How can a small helical protein cover a surface where greasy side chains lie among charged ones? Burying the former is favorable, but stripping water from the latter is costly unless they find partners. This is the problem a suppressor of fused domain protein from an unclassified Lentzea poses for a 66-residue minibinder. All structures and binding effects here come from computation, not experiment.

Target sequence: MTDAVSSAIRDHVQGFWPDREARLRTWDRGKIVEAIPEFAVLEIAPKEVGRAWLYSSIGAWRVPMPGEHRLEFLSLTPRESEEAVENLAMVSAFHADERFRVRLGKVINIGRPWLAGSICDHFLVSTPFLFGDEFETVHADGVGVSIYWLLAITASEAAFARENGAFALERLIEENDVDLLDPARAAVV

Starting binder: MTEEEREEEDDKTLFTFISLAFKYDSAEELEKVIEELEAEAKDERERRRVAFLFSLLESFKPLFER

Predicted structure:
């Protein structure tokens, strides 16, 4: 991390779990990565086996957007996951294309399971509501960065969210205590 | 095809493109792979998807030329 905004994002996210092991996962393959200079993924390991691994992109904020609002993406996994790093890189590259600029509530068909063995092959772009309002934004150097959660969902859940809105799906997930870390979980709709 | 179905297919095609762009470092290599997919396309849906892949290649071509 060589700039103030990226450093602020890393410090912010890592500071919510200061006693956990963290490392940067870098990406140095494929010319498409150069659309997002110095792209990296912060990986935060759980303290206890069976708890979530956290992956946070650092670099998607460089994609131009109207005003001073920028994005980063987050994924939560049940295990250390190369797929999570790849998924964050892919969504960030997706976001870099004006035609596909990511927004809150967007449903993204990734065309494959988000993790091996999962029926979830879509992402809902959501707030990381599990971690409280203070986690959700980082302000640095005149830029306001929102951290959006790539919530893994099934095709039937994606269809429901497209028809009824992302908020309606999020409520169902919460009301049914869906285990979002279980790759084999059943769809709620 | 509904607009919802089109969006589903377009997202999937963009993800395919990005995945290929992670594997290959030149527009020429990527173009050859897309040409192979073109040769294998069996119906209008697959041909539309390949046309979109070529369009994406054109959009990202400046990155490969840097």

Each design makes one mutation in the binder and is compared with the best design so far, initially the starting binder.

## Design 1: S19I

S19, in the binder's first helix, only grazes the target's M90. What is the expected effect of S19I on binding?

It is likely much impaired. No reliable bound arrangement emerges, so contacts cannot explain the loss; a branched, nonpolar side chain may fit poorly near the target's R112.

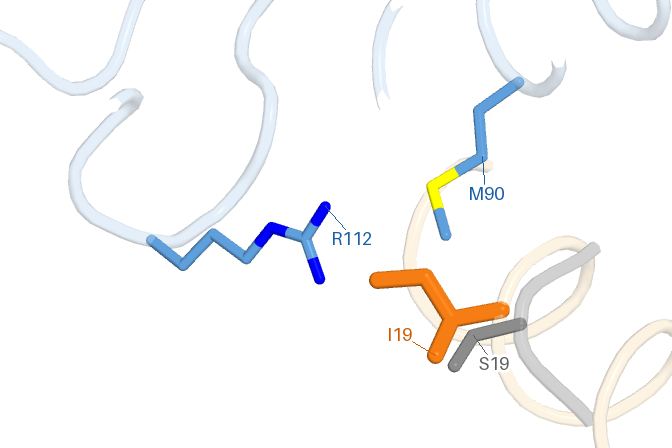
S19I beside the target's M90 and R112, with the old side chain gray, the new one orange and target residues blue. Dashes in these pictures mark polar contacts in a single prediction; the discussion ignores those that don't recur across predictions.

## Design 2: A21Q

The binder's A21, also in helix 1, rests against the target's I32. Is the A21Q variant a stronger binder?

No, it is predicted to be far weaker. Its placement on the target is uncertain. Glutamine may be too long and polar for a spot that a methyl group fills.

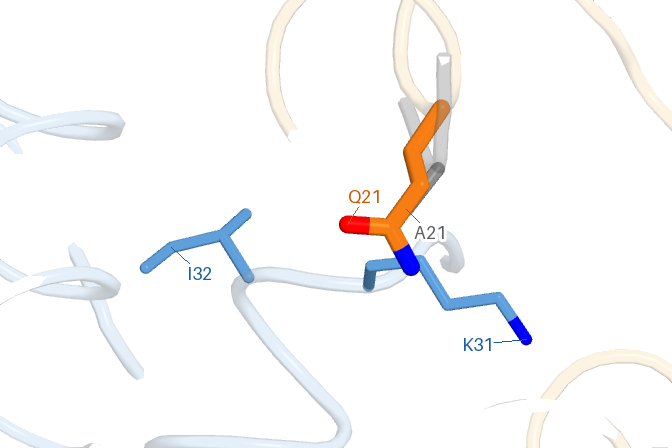
A21Q with the target's K31 and I32.

## Design 3: I18T

I18, in helix 1, nestles among the target's I32, M90, A93 and F94. What is the binding outcome of I18T?

A large predicted reduction, with no convincing docked structure. Threonine keeps the branching but brings a hydroxyl, which this greasy patch probably cannot satisfy.

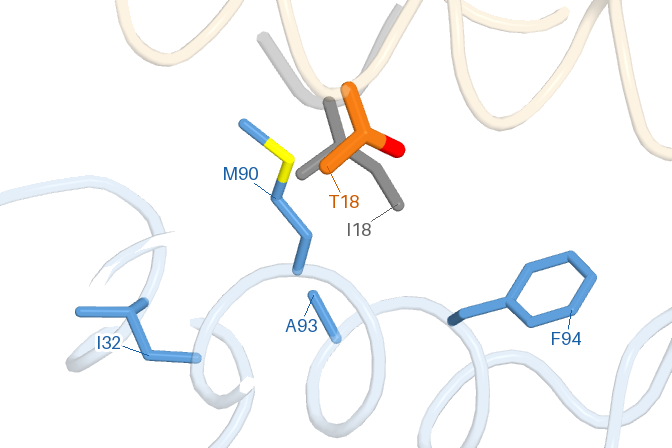
I18T with the target's I32, M90, A93 and F94.

## Design 4: I18V

Valine shortens that same isoleucine by one carbon. In what direction, if any, would I18V move binding?

It is predicted to stay about level, and I18 is retained. The binder sits differently, however, with V18 against the target's F94 and F100. Since valine is close to threonine in size, polarity seems the likelier trouble with I18T, though the shifted pose blurs the comparison.

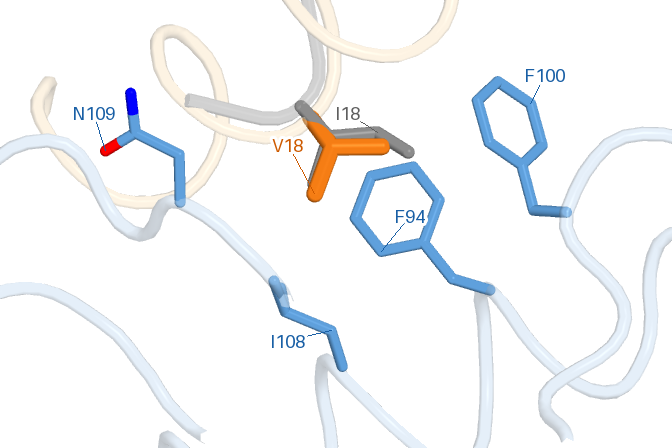
I18V with the target's F94, F100, I108 and N109, the old binder overlaid on the new pose.

## Design 5: F17Y

The ring of F17, in helix 1, lies against the target's I32. Does F17Y help or hurt?

It is predicted to hurt, and the binder finds no dependable position. The added hydroxyl may lose water without gaining a partner.

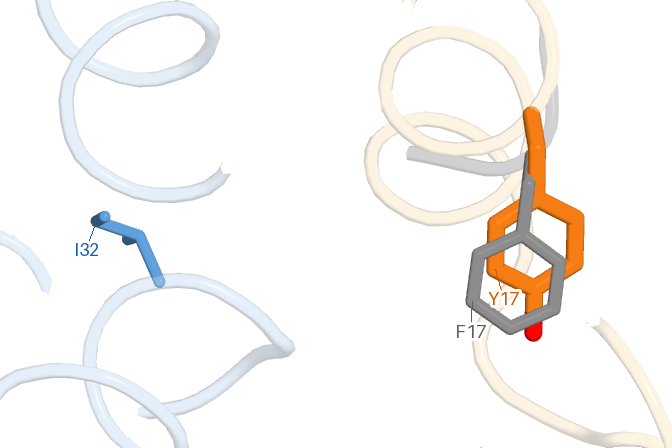
F17Y with the target's I32.

## Design 6: A21E

A21E places an acid where the binder's alanine meets the target's I32, near its K31. Should this count as a downgrade?

Yes, a severe one in the prediction, with no trustworthy pose. The nearby lysine offers no apparent rescue. Together with A21Q, this suggests that long polar side chains suit the position poorly, charged or not.

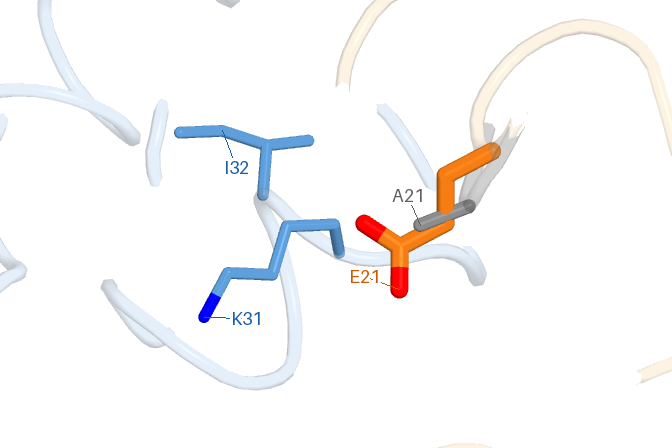
A21E with the target's K31 and I32.

## Design 7: F15A

F15, in helix 1, contacts the target's M90, V91, F94, I108 and I110. How is F15A expected to compare?

Binding is likely improved, and F15A is carried forward. A15 still touches the target's M90, F94 and I110. The binder's S19 gains a hydrogen bond to the target's R112, and its F22 a backbone one to the target's G30, while the binder's E8, K12 and I18 lose some packing. Removing the ring may let the helix settle more comfortably.

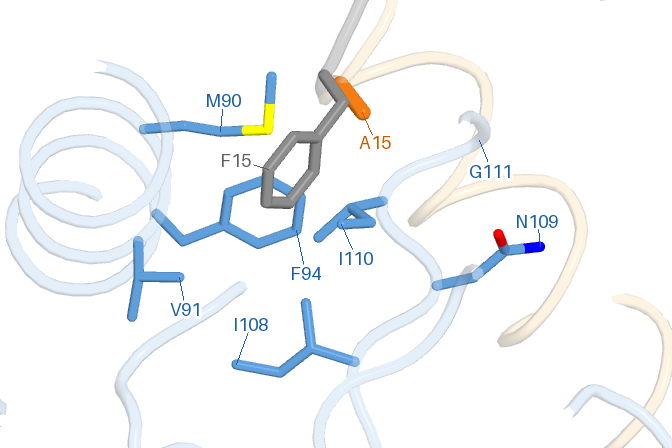
F15A with the target's M90, V91, F94, I108 and I110.

## Design 8: F60Y

F60, in the binder's third helix, leans on the target's I32. Does F60Y make a stronger binder?

Yes, much stronger by prediction, and it joins F15A. Y60 keeps that contact and hydrogen-bonds to the target's D97. The binder's F17 and I18 also pick up contact with the target's I32, although F22's backbone bond disappears. The gain probably comes from the hydroxyl finding a carboxylate partner.

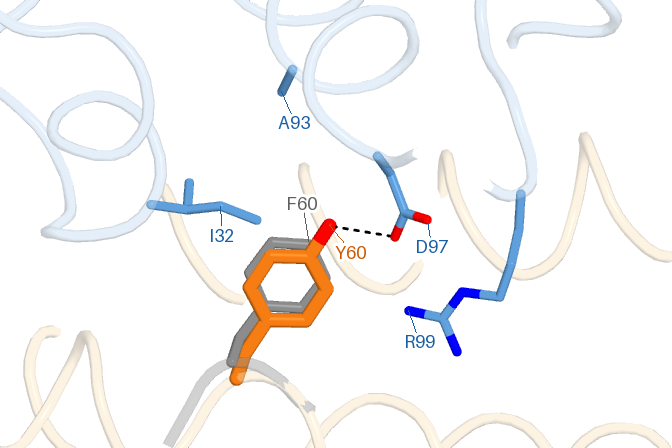
F60Y with the target's I32, A93, D97 and R99.

## Design 9: L56M

L56, in helix 3, just brushes the target's R99. What does L56M do to binding?

The model gives a reduction. M56 only skims the target's R99 and F100, so the contacts explain little. Leucine may simply support the binder's own fold better.

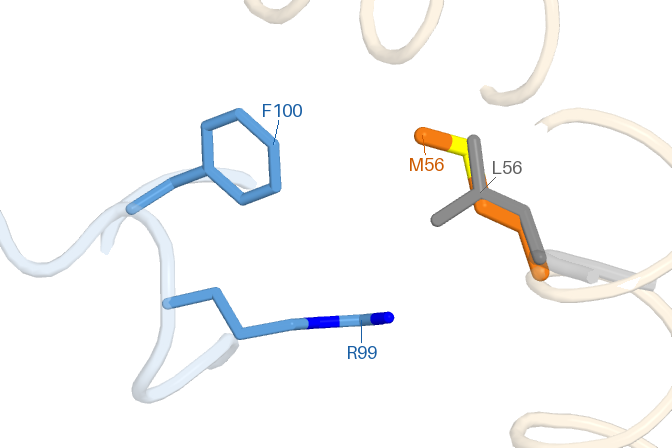
L56M with the target's R99 and F100.

## Design 10: L14R

L14, in helix 1, sits against the target's F94 and F100. Which way, if either, would L14R move binding?

Sharply downward, according to the prediction. The binder shifts, and R14 lies against the target's R99 and F100, away from F94. A positive charge is probably unwelcome between aromatic rings so near another arginine.

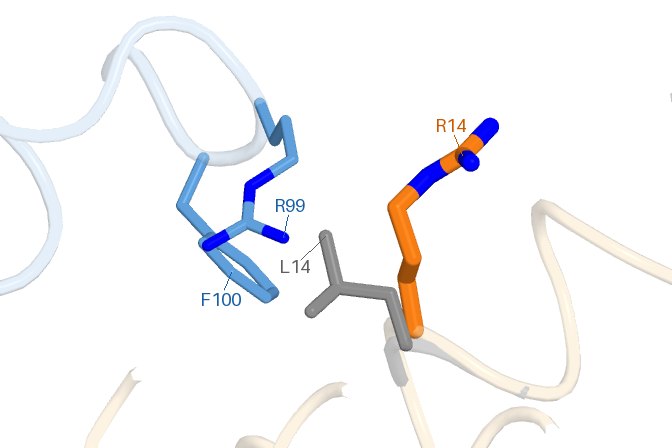
L14R with the target's R99 and F100, the old binder overlaid on the new pose.

## Design 11: F52L

From helix 3, F52 reaches the target's F100. Does F52L help or hurt?

The computed effect is harmful. L52 makes no lasting contact with the target, presumably because it lacks the ring's reach. The binder's D11 also loses a hydrogen bond to the backbone of the target's N109, though the binder's K12 now touches that residue.

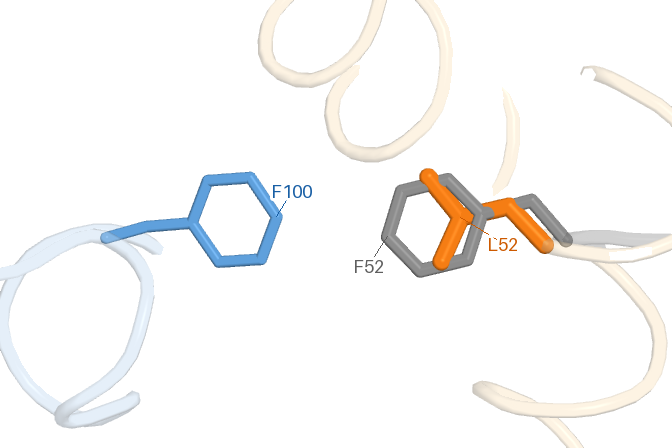
F52L with the target's F100.

## Design 12: D11E

D11, in helix 1, touches the target's F94 and N109, hydrogen-bonds to the N109 backbone and forms a salt bridge with the target's R162. Is D11E a downgrade?

Yes, a large predicted one. E11 touches the target's F94 and F100 and pairs with its K106 and R162, but lets go of N109. The binder's E7 loses its salt bridge to R162, and E8 its packing there. The extra carbon seems to disrupt a network that depends on length as well as charge.

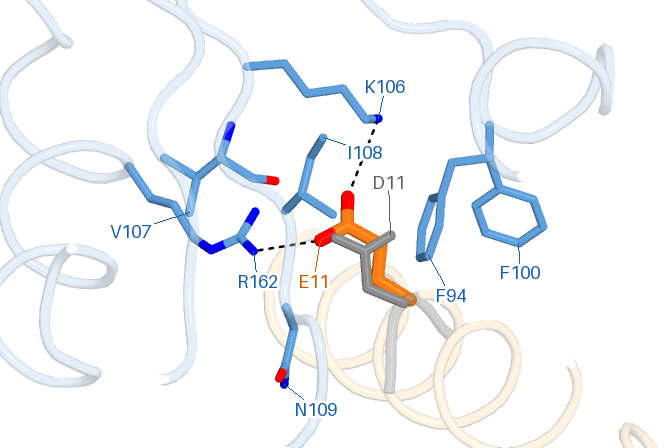
D11E with the target's F94, F100, K106, N109 and R162.

## Design 13: F17H

F17H puts a smaller ring where the binder's phenylalanine meets the target's I32. What outcome is expected?

Binding is likely far poorer, with no well-defined complex. Histidine and tyrosine both add polarity here, suggesting that this contact needs a nonpolar ring.

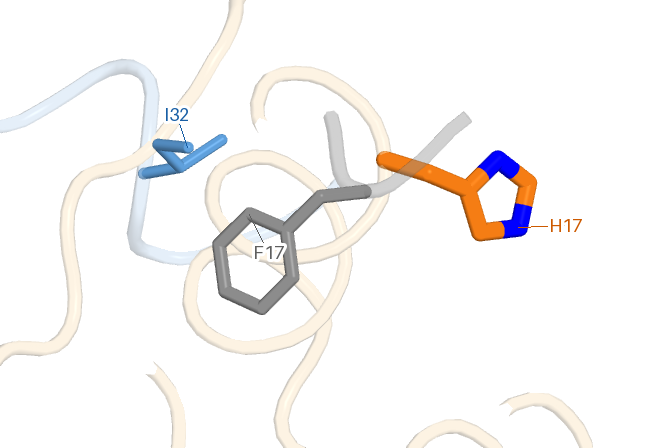
F17H with the target's I32, the variant overlaid on the earlier design's pose.

## Design 14: L14M

L14M swaps the binder's leucine, beside the target's F94 and F100, for an unbranched side chain. Is this variant stronger?

Yes, it is predicted to be stronger, and L14M is kept. M14 holds both rings and also reaches the target's D97. The binder's E7 gains packing against the target's R162, while its D10 eases off the target's F100. Methionine plausibly supplies flexible reach without arginine's charge.

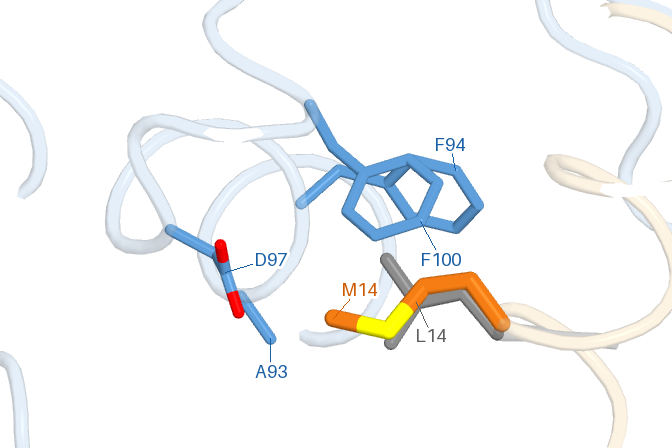
L14M with the target's A93, F94, D97 and F100.

## Design 15: D10N

D10, in helix 1, now hardly meets the target's F100. What follows for binding from D10N?

No meaningful shift is predicted, so D10 stays. N10 is equally peripheral, suggesting that this charge matters little.

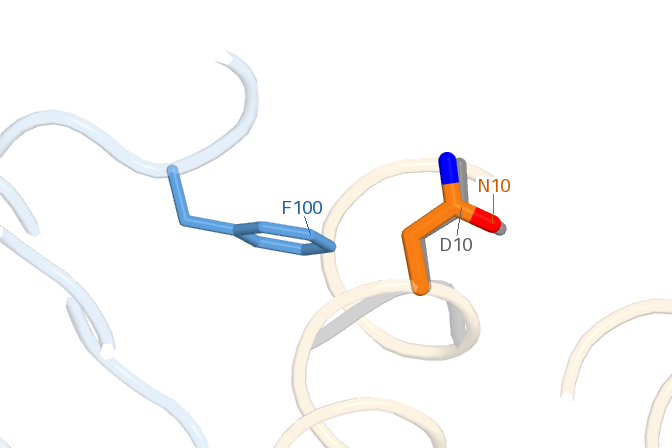
D10N with the target's F100.

## Design 16: F22V

F22, late in helix 1, is surrounded by the target's W27, I32, V33, E86, A89 and M90. In what direction, if any, would F22V move binding?

Downward, in the model. V22 reaches only the target's W27, and the binder's A15 loses touch with the target's M90. Valine probably leaves much of the pocket empty.

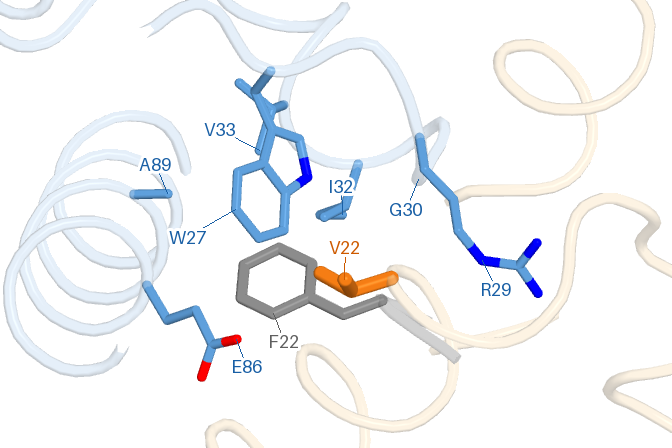
F22V with the target's W27, I32, V33, E86 and A89.

## What the target asks for

The best design overall carries L14M/F15A/F60Y and is predicted to bind far better than the start, with a confidently modelled interface.

Final binder: MTEEEREEEDDKTMATFISLAFKYDSAEELEKVIEELEAEAKDERERRRVAFLFSLLESYKPLFER

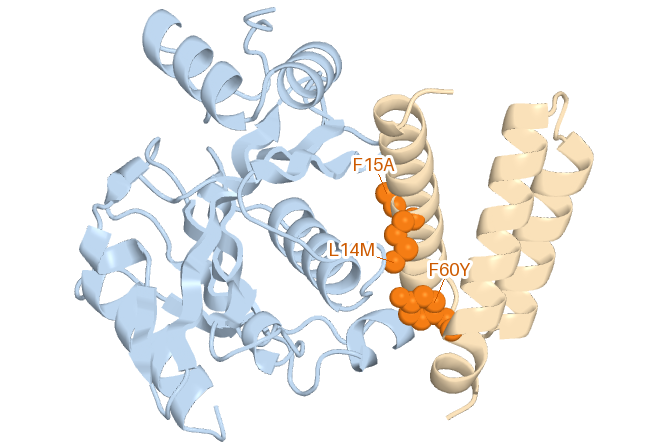
The final complex, with the target pale blue, the binder pale orange and the mutated side chains as orange spheres.

The predictions favor a nonpolar face on helix 1 against the target's I32, M90, F94 and F100: methionine at binder position 14, phenylalanine at 17 and 22, isoleucine at 18 (or valine, in another pose), and alanine at 15 and 21. On helix 3, they favor keeping L56, with F52 reaching the target's F100 and Y60 bonding to its D97.

Around that face, they favor precisely placed polar groups: the binder's D11, alongside E7 and E8, at the target's N109 and R162, and its S19 at the target's R112. Binder position 10 accepts aspartate or asparagine. The changes to avoid are added polarity at 17, 18 or 21, arginine at 14, isoleucine at 19, a longer acid at 11, and smaller aliphatic side chains in place of the rings at 22 and 52.